# Fitting a nanobody to the protease Prp

How can a binder cover nonpolar side chains while satisfying the charged and polar groups beside them? That is the problem posed by this site on the ribosomal processing cysteine protease Prp from Clostridia, where helices, strands and loops form a chemically mixed surface.

Target sequence: MIKISIKKNANGAYRGFRVFGHAGFDDYGRDIVCASVSVLVINTINSIEHFTKDSFDLVSDEDQGLIELNFKNNLISDKTTLLLDSLVLGLQGIEENYENEYIKLILEEV

Starting nanobody (VHH) sequence: QVQLQQSGGGLVQAGGSLRLSCAASGRTSSIFVTGWFRQAPGKEREFVGGIRWSSGYTTYADSVRGRFTISRDDAKATVYLQMNSLKPEDTAVYYCATTSYPSFRALDSDKAIWGQGTQVTVSS

The two are predicted to dock like this:
Amino acid sequence: MIKISIKKNANGAYRGFRVFGHAGFDDYGRDIVCASVSVLVINTINSIEHFTKDSFDLVSDEDQGLIELNFKNNLISDKTTLLLDSLVLGLQGIEENYENEYIKLILEEV
Amino acid sequence: QVQLQQSGGGLVQAGGSLRLSCAASGRTSSIFVTGWFRQAPGKEREFVGGIRWSSGYTTYADSVRGRFTISRDDAKATVYLQMNSLKPEDTAVYYCATTSYPSFRALDSDKAIWGQGTQVTVSS
């Protein structure tokens, strides 16, 4: 199972996200979910880097299947907010199509 | 999980103003958008306008643009609909709705949580 935490402050503004989980060898549906999540997450990170000037810390650990992004500044750009709204929409679509067996999306207040 | 409590409304003369409130409670951090809808007798429910919690972005139906303003009080998890220059055709039951999806389109689906409704009546 891939666990995805979307970090928001009390006002609803994004603060970051964490993706955690391992790709399995044993299930075709699991392979598709892992690939779909990876493409969405990586494209979102790259888009923030290429299209905005927002600063963030990025941590990864391949053994744990960990990707974690945390914004350094309180205020993030409108472009980054749109990209993260798009990421959440896509992840929710994956979660609905695979009945929460392979993916769990969590909203975390920080 | 999320509960919405509406307040405001009532009877007002044409040209007057009213402010509606939509107070959210429970897991309010899960809210991405809040919208206002209205339904007049014998008509289908229509979108009035909405606000994104992530950015404060607002959008409005053409019929109310320039007259209605949506705002949010972050500290109280409350969304307001300020209605100015009211017309008799604004008479309807007004509903607020919210969703954990970052799309206004999700408000018009089974993914929305609805307030109880508030009657607004504009006399000529």

Each step makes one mutation in the nanobody and compares it with the parent sequence, the best design so far. All structures and changes in binding come from computation, and none from measurement. Residues are numbered sequentially along each chain, without an antibody numbering scheme.

## The CDR1 and CDR3 loops

Q: Step 1 changes phenylalanine 32 to leucine in CDR1. The starting design has no reliable placement on the target, so Phe32 has no known partners. Does the variant hold on more tightly?

A: Seemingly not; its predicted grip loosens, and Phe32 stays. The variant cannot be placed reliably either, so contacts offer no explanation.

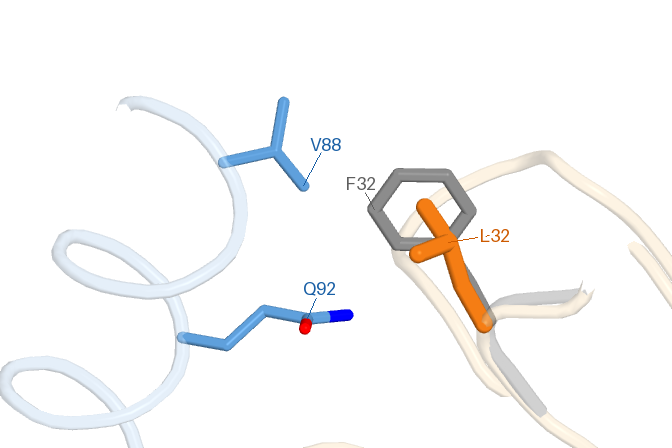
Phenylalanine 32 (gray) to leucine (orange), with the old binder laid onto the new pose and target Val88 and Gln92 in blue. The close-ups each come from a single predicted structure, whose polar contacts are dashed; the text counts only contacts that most of the models share.

Q: Step 2 changes tyrosine 101 to histidine in CDR3, where contacts are likewise unknown. Does this strengthen binding?

A: No, computed binding gets weaker, and Tyr101 stays. Histidine is smaller and more polar, but without a dependable structure the cause remains open.

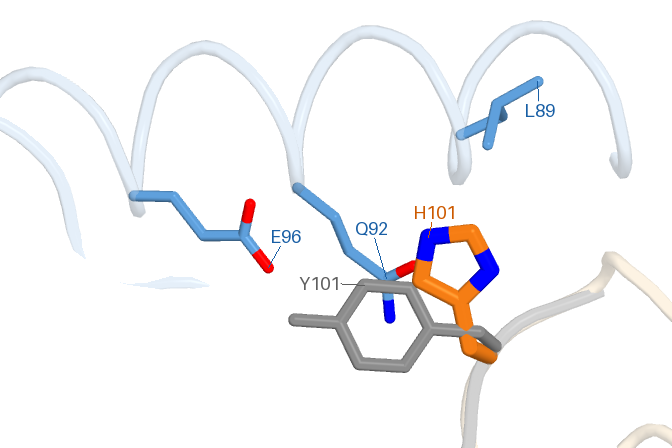
Tyrosine 101 to histidine, with target Leu89, Gln92 and Glu96.

Q: Step 3 changes lysine 111 to arginine, at another CDR3 position with no assigned partner. Is the variant worse at binding than the parent sequence?

A: Yes, it is predicted to be worse, so Lys111 remains. The complex is still uncertain. Since both residues are positive, side-chain shape may matter here.

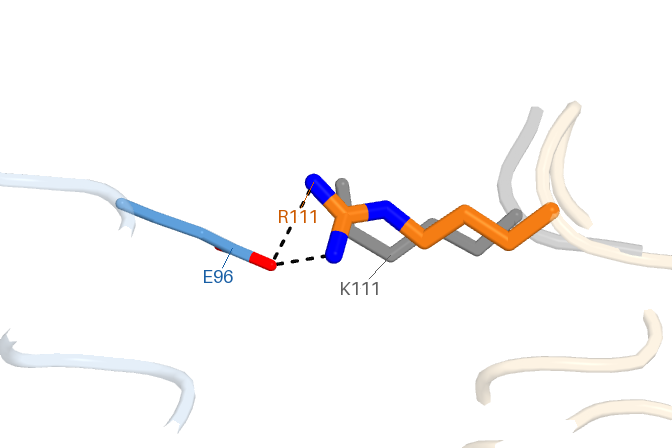
Lysine 111 to arginine, with target Glu96.

Q: Step 4 changes threonine 99 to serine in CDR3, again with no trustworthy contacts to go on. Would the variant bind less well?

A: No, it is expected to bind better, and it becomes the parent sequence. The nanobody now has a credible placement, although Ser99 makes no consistent contact with the target. Removing a methyl group may help indirectly, by changing how the loop settles.

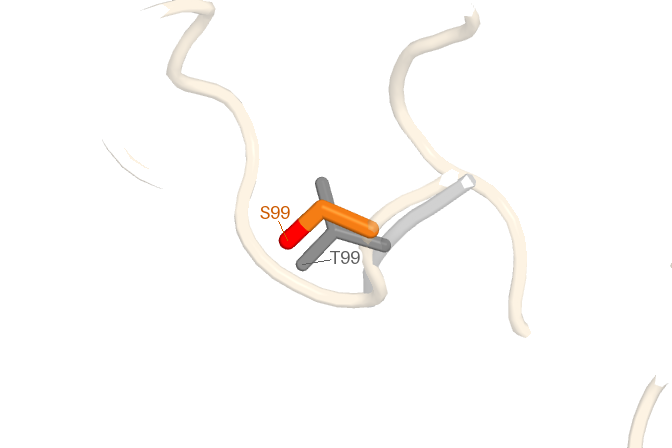
Threonine 99 to serine, with no target residue near enough to draw.

## CDR2 and CDR1 near target Tyr14 and Lys8

Q: Step 5 changes serine 54 to threonine in CDR2. Ser54 rests against target Tyr14 and hydrogen-bonds to target Asp85. Tighter or looser binding?

A: Tighter, by prediction, and Thr54 is carried forward. It has the same partners, so the contacts alone do not explain the gain. Its extra methyl group may fill space or steady the hydroxyl.

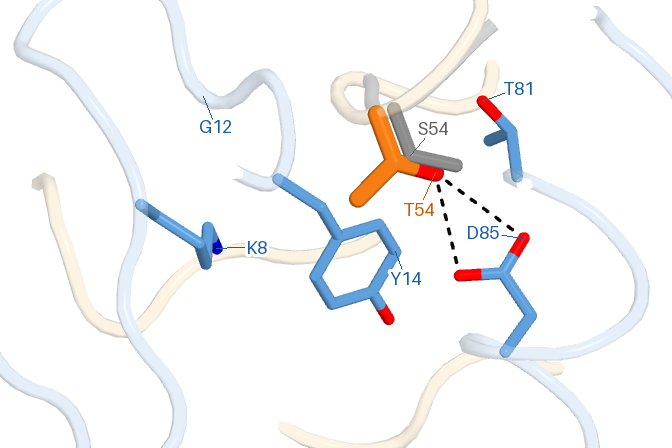
Serine 54 to threonine, with target Lys8, Gly12, Tyr14, Thr81 and Asp85.

Q: Step 6 changes isoleucine 31 to threonine in CDR1. The backbone of Ile31 hydrogen-bonds to target Lys8. Keep or toss?

A: Toss; modelled binding worsens. Thr31 only grazes Lys8, and nanobody framework residue Arg72 loses its hydrogen bond to the backbone of target Asn11. The isoleucine side chain may support the loop shape that these bonds need.

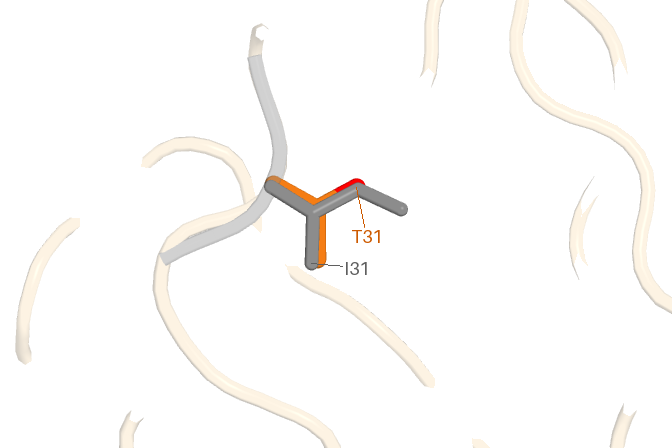
Isoleucine 31 to threonine, with no target residue near enough to draw.

## CDR3 and the helical face

Q: Step 7 changes proline 102 to glutamate. Pro102 lies against target Asp85, Val88 and Leu89. Does the variant hold the target more tightly?

A: Seemingly not; its predicted grip loosens greatly, and the parent sequence stands. No convincing complex remains. A long, negative side chain probably fits poorly between an aspartate and nonpolar neighbours.

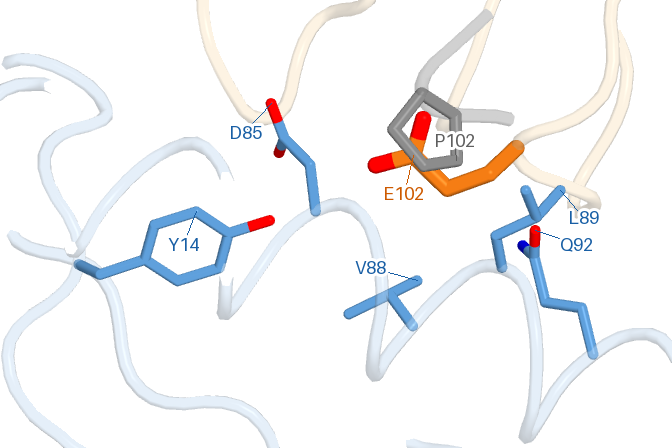
Proline 102 to glutamate, with target Tyr14, Asp85, Val88, Leu89 and Gln92.

Q: Step 8 changes proline 102 to asparagine, at the same patch of target Asp85, Val88 and Leu89. Does this strengthen binding?

A: Yes, computed binding strengthens, and Asn102 joins the parent sequence. It hydrogen-bonds to Asp85, while its backbone bonds to target Gln92. Elsewhere, nanobody Ser29 comes against target Glu109, and nanobody Tyr101 loses its hydrogen bond and packing with target Glu96. Asparagine offers a side-chain amide and a backbone NH, both absent from proline, which may outweigh those losses.

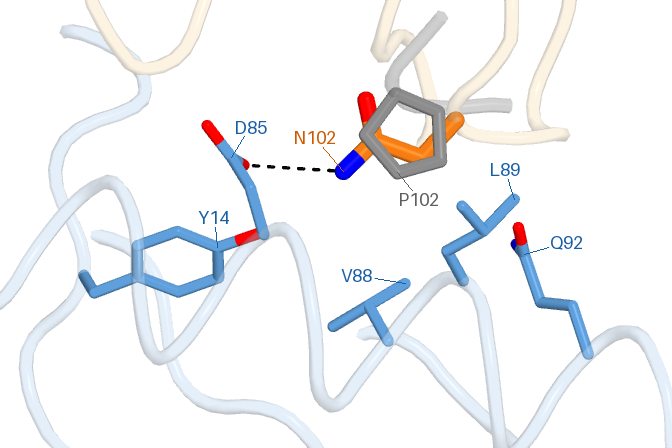
Proline 102 to asparagine, with target Tyr14, Asp85, Val88, Leu89 and Gln92.

Q: Step 9 changes aspartate 108 to glycine. Asp108 has no lasting contact with the target. Is the variant worse at binding than the parent sequence?

A: No, it is predicted to be about equivalent, and Asp108 stays. Gly108 also finds no regular partner, suggesting that this position contributes little to the interface.

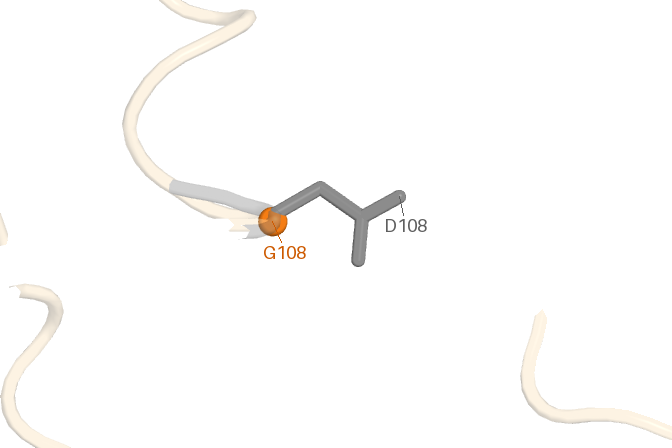
Aspartate 108 to glycine, with no target residue near enough to draw.

Q: Step 10 changes asparagine 102 to leucine. Asn102 hydrogen-bonds to target Asp85 and, through its backbone, to target Gln92. Would the variant bind less well?

A: Yes, far less well in the model, so Asn102 stays. The nanobody loses its well-defined placement. Leucine cannot replace the amide's hydrogen bonding, and its forked tip may be too bulky for this spot.

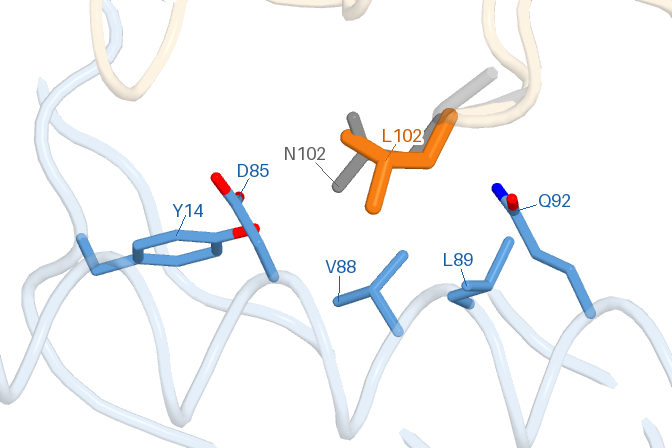
Asparagine 102 to leucine, with target Tyr14, Asp85, Val88, Leu89 and Gln92.

## CDR1 and the target strands

Q: Step 11 changes serine 29 to isoleucine. Ser29 touches target Glu109, and its backbone hydrogen-bonds to target Lys8. Tighter or looser binding?

A: Tighter, as computed, and Ile29 enters the parent sequence. It retains the backbone bond and lies against both Lys8 and Glu109. Charged residues have hydrocarbon stems that a nonpolar side chain can cover, though that need not be the source of this gain.

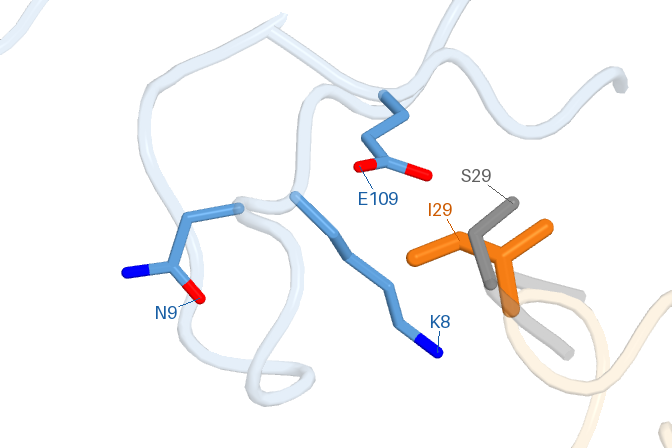
Serine 29 to isoleucine, with target Lys8, Asn9 and Glu109.

Q: Step 12 changes valine 33 to alanine. Val33 makes no persistent contact with the target. Keep or toss?

A: Toss; predicted binding worsens sharply, and the bound arrangement becomes uncertain. Target contacts do not explain this. Val33 may brace the binding loops from within the nanobody, a job for which alanine could be too small.

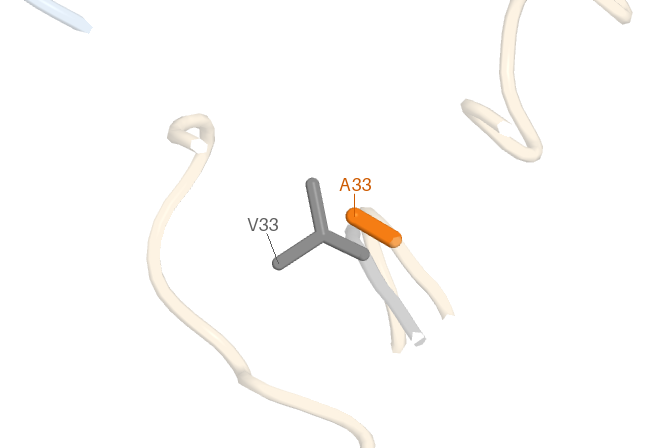
Valine 33 to alanine, with no target residue near enough to draw.

## Polar and nonpolar contacts across helix and strands

Q: Step 13 changes asparagine 102 to valine. Asn102 now hydrogen-bonds to the side chain and backbone of target Asp85, and its own backbone bonds to target Gln92. Does the variant hold on more tightly?

A: Seemingly not; its modelled grip stays similar, and Asn102 is retained. Val102 keeps the Gln92 bond and nestles against target Asp85, Val88 and Leu89, while nanobody Tyr101 loses contact with Leu89. Packing by a compact residue can apparently replace the bonds to Asp85. Leucine's difficulty is therefore more likely its size or shape than its nonpolar character.

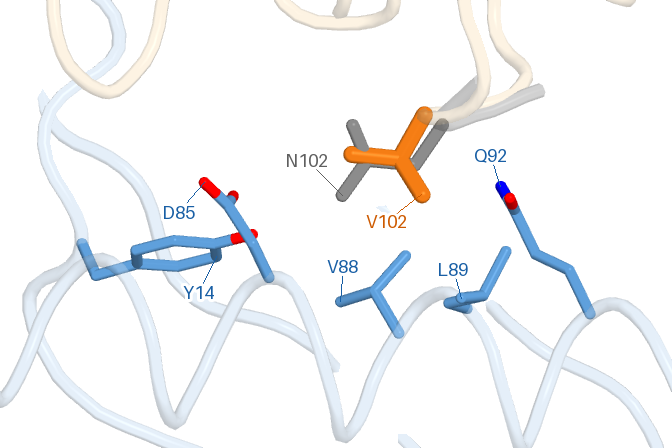
Asparagine 102 to valine, with target Tyr14, Asp85, Val88, Leu89 and Gln92.

Q: Step 14 changes isoleucine 29 to asparagine. Ile29 leans on target Lys8 and Glu109, with a backbone hydrogen bond to Lys8. Does this strengthen binding?

A: No, predicted binding stays about the same, and Ile29 remains. Asn29 keeps the backbone bond but gives up the packing, and nanobody Arg27 loses its hydrogen bond to the backbone of target Leu107. Those interactions seem dispensable, so the contacts leave isoleucine's advantage over serine unexplained.

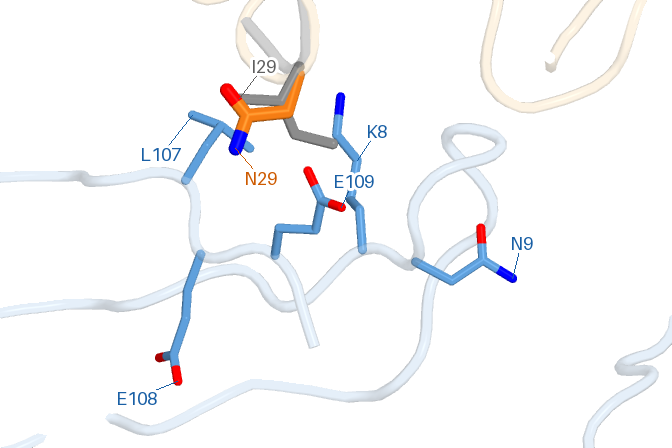
Isoleucine 29 to asparagine, with target Lys8, Asn9, Leu107, Glu108 and Glu109.

Q: Step 15 changes tyrosine 101 to histidine, this time in a parent sequence where Tyr101 sits against target Leu89 and Gln92. Is the variant worse at binding?

A: Yes, it is computed to be much worse, so Tyr101 stays. The variant has no dependable position on the target. The smaller, more polar ring probably covers the helical surface less well, which is consistent with step 2.

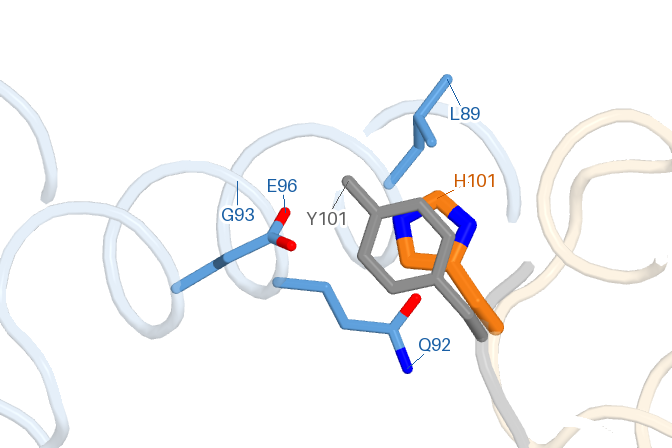
Tyrosine 101 to histidine, with the variant laid onto the earlier design's pose beside target Leu89, Gln92, Gly93 and Glu96.

Q: Step 16 changes asparagine 102 to leucine, now with Ile29 in the nanobody. Asn102 has its hydrogen bonds to target Asp85 and Gln92. Would the variant bind less well?

A: Yes, it is expected to bind far less well, and Asn102 stays. Once again no reliable complex emerges. Since valine is tolerated, crowding by the longer leucine is a plausible cause.

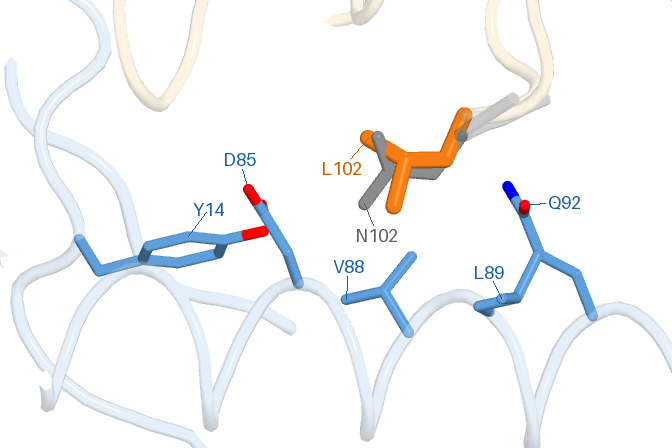
Asparagine 102 to leucine, with target Tyr14, Asp85, Val88, Leu89 and Gln92.

## Around target Tyr14

Q: Step 17 changes threonine 54 to aspartate. Thr54 touches target Tyr14 and hydrogen-bonds to target Asp85. Tighter or looser binding?

A: Much looser, by prediction, and Thr54 is kept. The variant cannot be placed with confidence. Serine and threonine can both donate a hydrogen bond to Asp85, whereas aspartate normally cannot, and its negative charge probably adds repulsion.

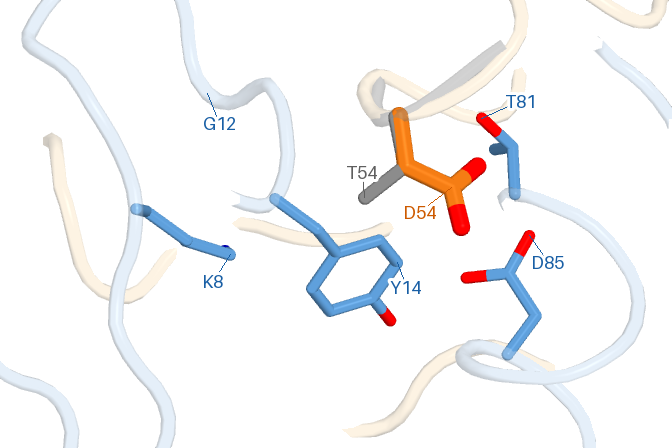
Threonine 54 to aspartate, with the variant laid onto the earlier design's pose beside target Lys8, Gly12, Tyr14, Thr81 and Asp85.

Q: Step 18 changes phenylalanine 32 to leucine. In the present parent sequence, Phe32 fits against target Tyr14, Val88 and Leu107. Keep or toss?

A: Toss; modelled binding worsens greatly, and no clear docking position survives. Leucine is also nonpolar, yet it fares worse here and in step 1. The patch probably favors the reach and flat face of an aromatic ring.

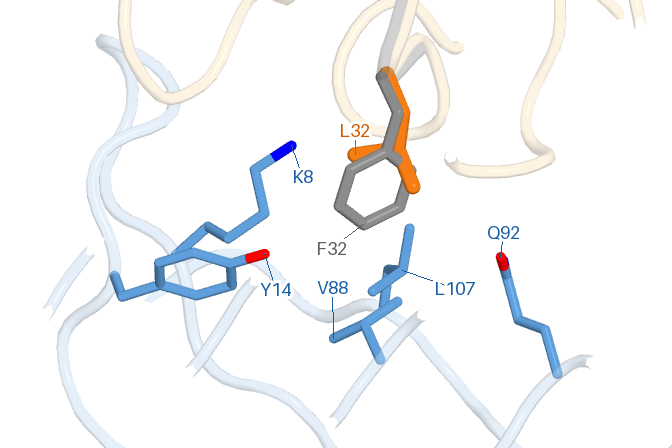
Phenylalanine 32 to leucine, with target Lys8, Tyr14, Val88, Gln92 and Leu107.

## The whole interface

The best design carries threonine 99 to serine, serine 54 to threonine, proline 102 to asparagine and serine 29 to isoleucine. It is predicted to bind far better than the start, with moderate confidence in the modelled interface.

Final sequence: QVQLQQSGGGLVQAGGSLRLSCAASGRTISIFVTGWFRQAPGKEREFVGGIRWTSGYTTYADSVRGRFTISRDDAKATVYLQMNSLKPEDTAVYYCATSSYNSFRALDSDKAIWGQGTQVTVSS

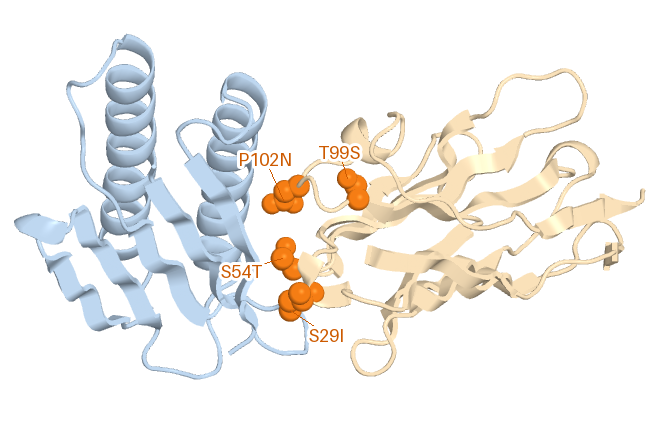
The whole final complex, with the target pale blue, the nanobody pale orange and side chains that differ from the start as orange spheres.

The predictions favor aromatic rings at binder positions 32 and 101: phenylalanine against target Tyr14, Val88 and Leu107, and tyrosine against target Leu89 and Gln92. Near target Asp85, they favor a small hydroxyl-bearing residue at binder position 54, preferably threonine, and a compact residue at 102, where asparagine and valine do about equally well.

Around this core, the backbones of binder residues 29 and 31 bond to target Lys8, and that of binder Ser100 bonds to target Gln92. Isoleucine or asparagine serves at 29, while isoleucine is preferred to threonine at 31. Binder Arg27 and Arg72 reach the target backbone, and binder Lys111 forms a salt bridge with target Glu96. Binder Ser99 and Val33 are favored even without steady contacts, perhaps because they shape the loops.

The predictions argue most strongly against placing a negative charge near target Asp85, putting leucine at binder position 102, or shrinking binder Phe32, Val33 or Tyr101.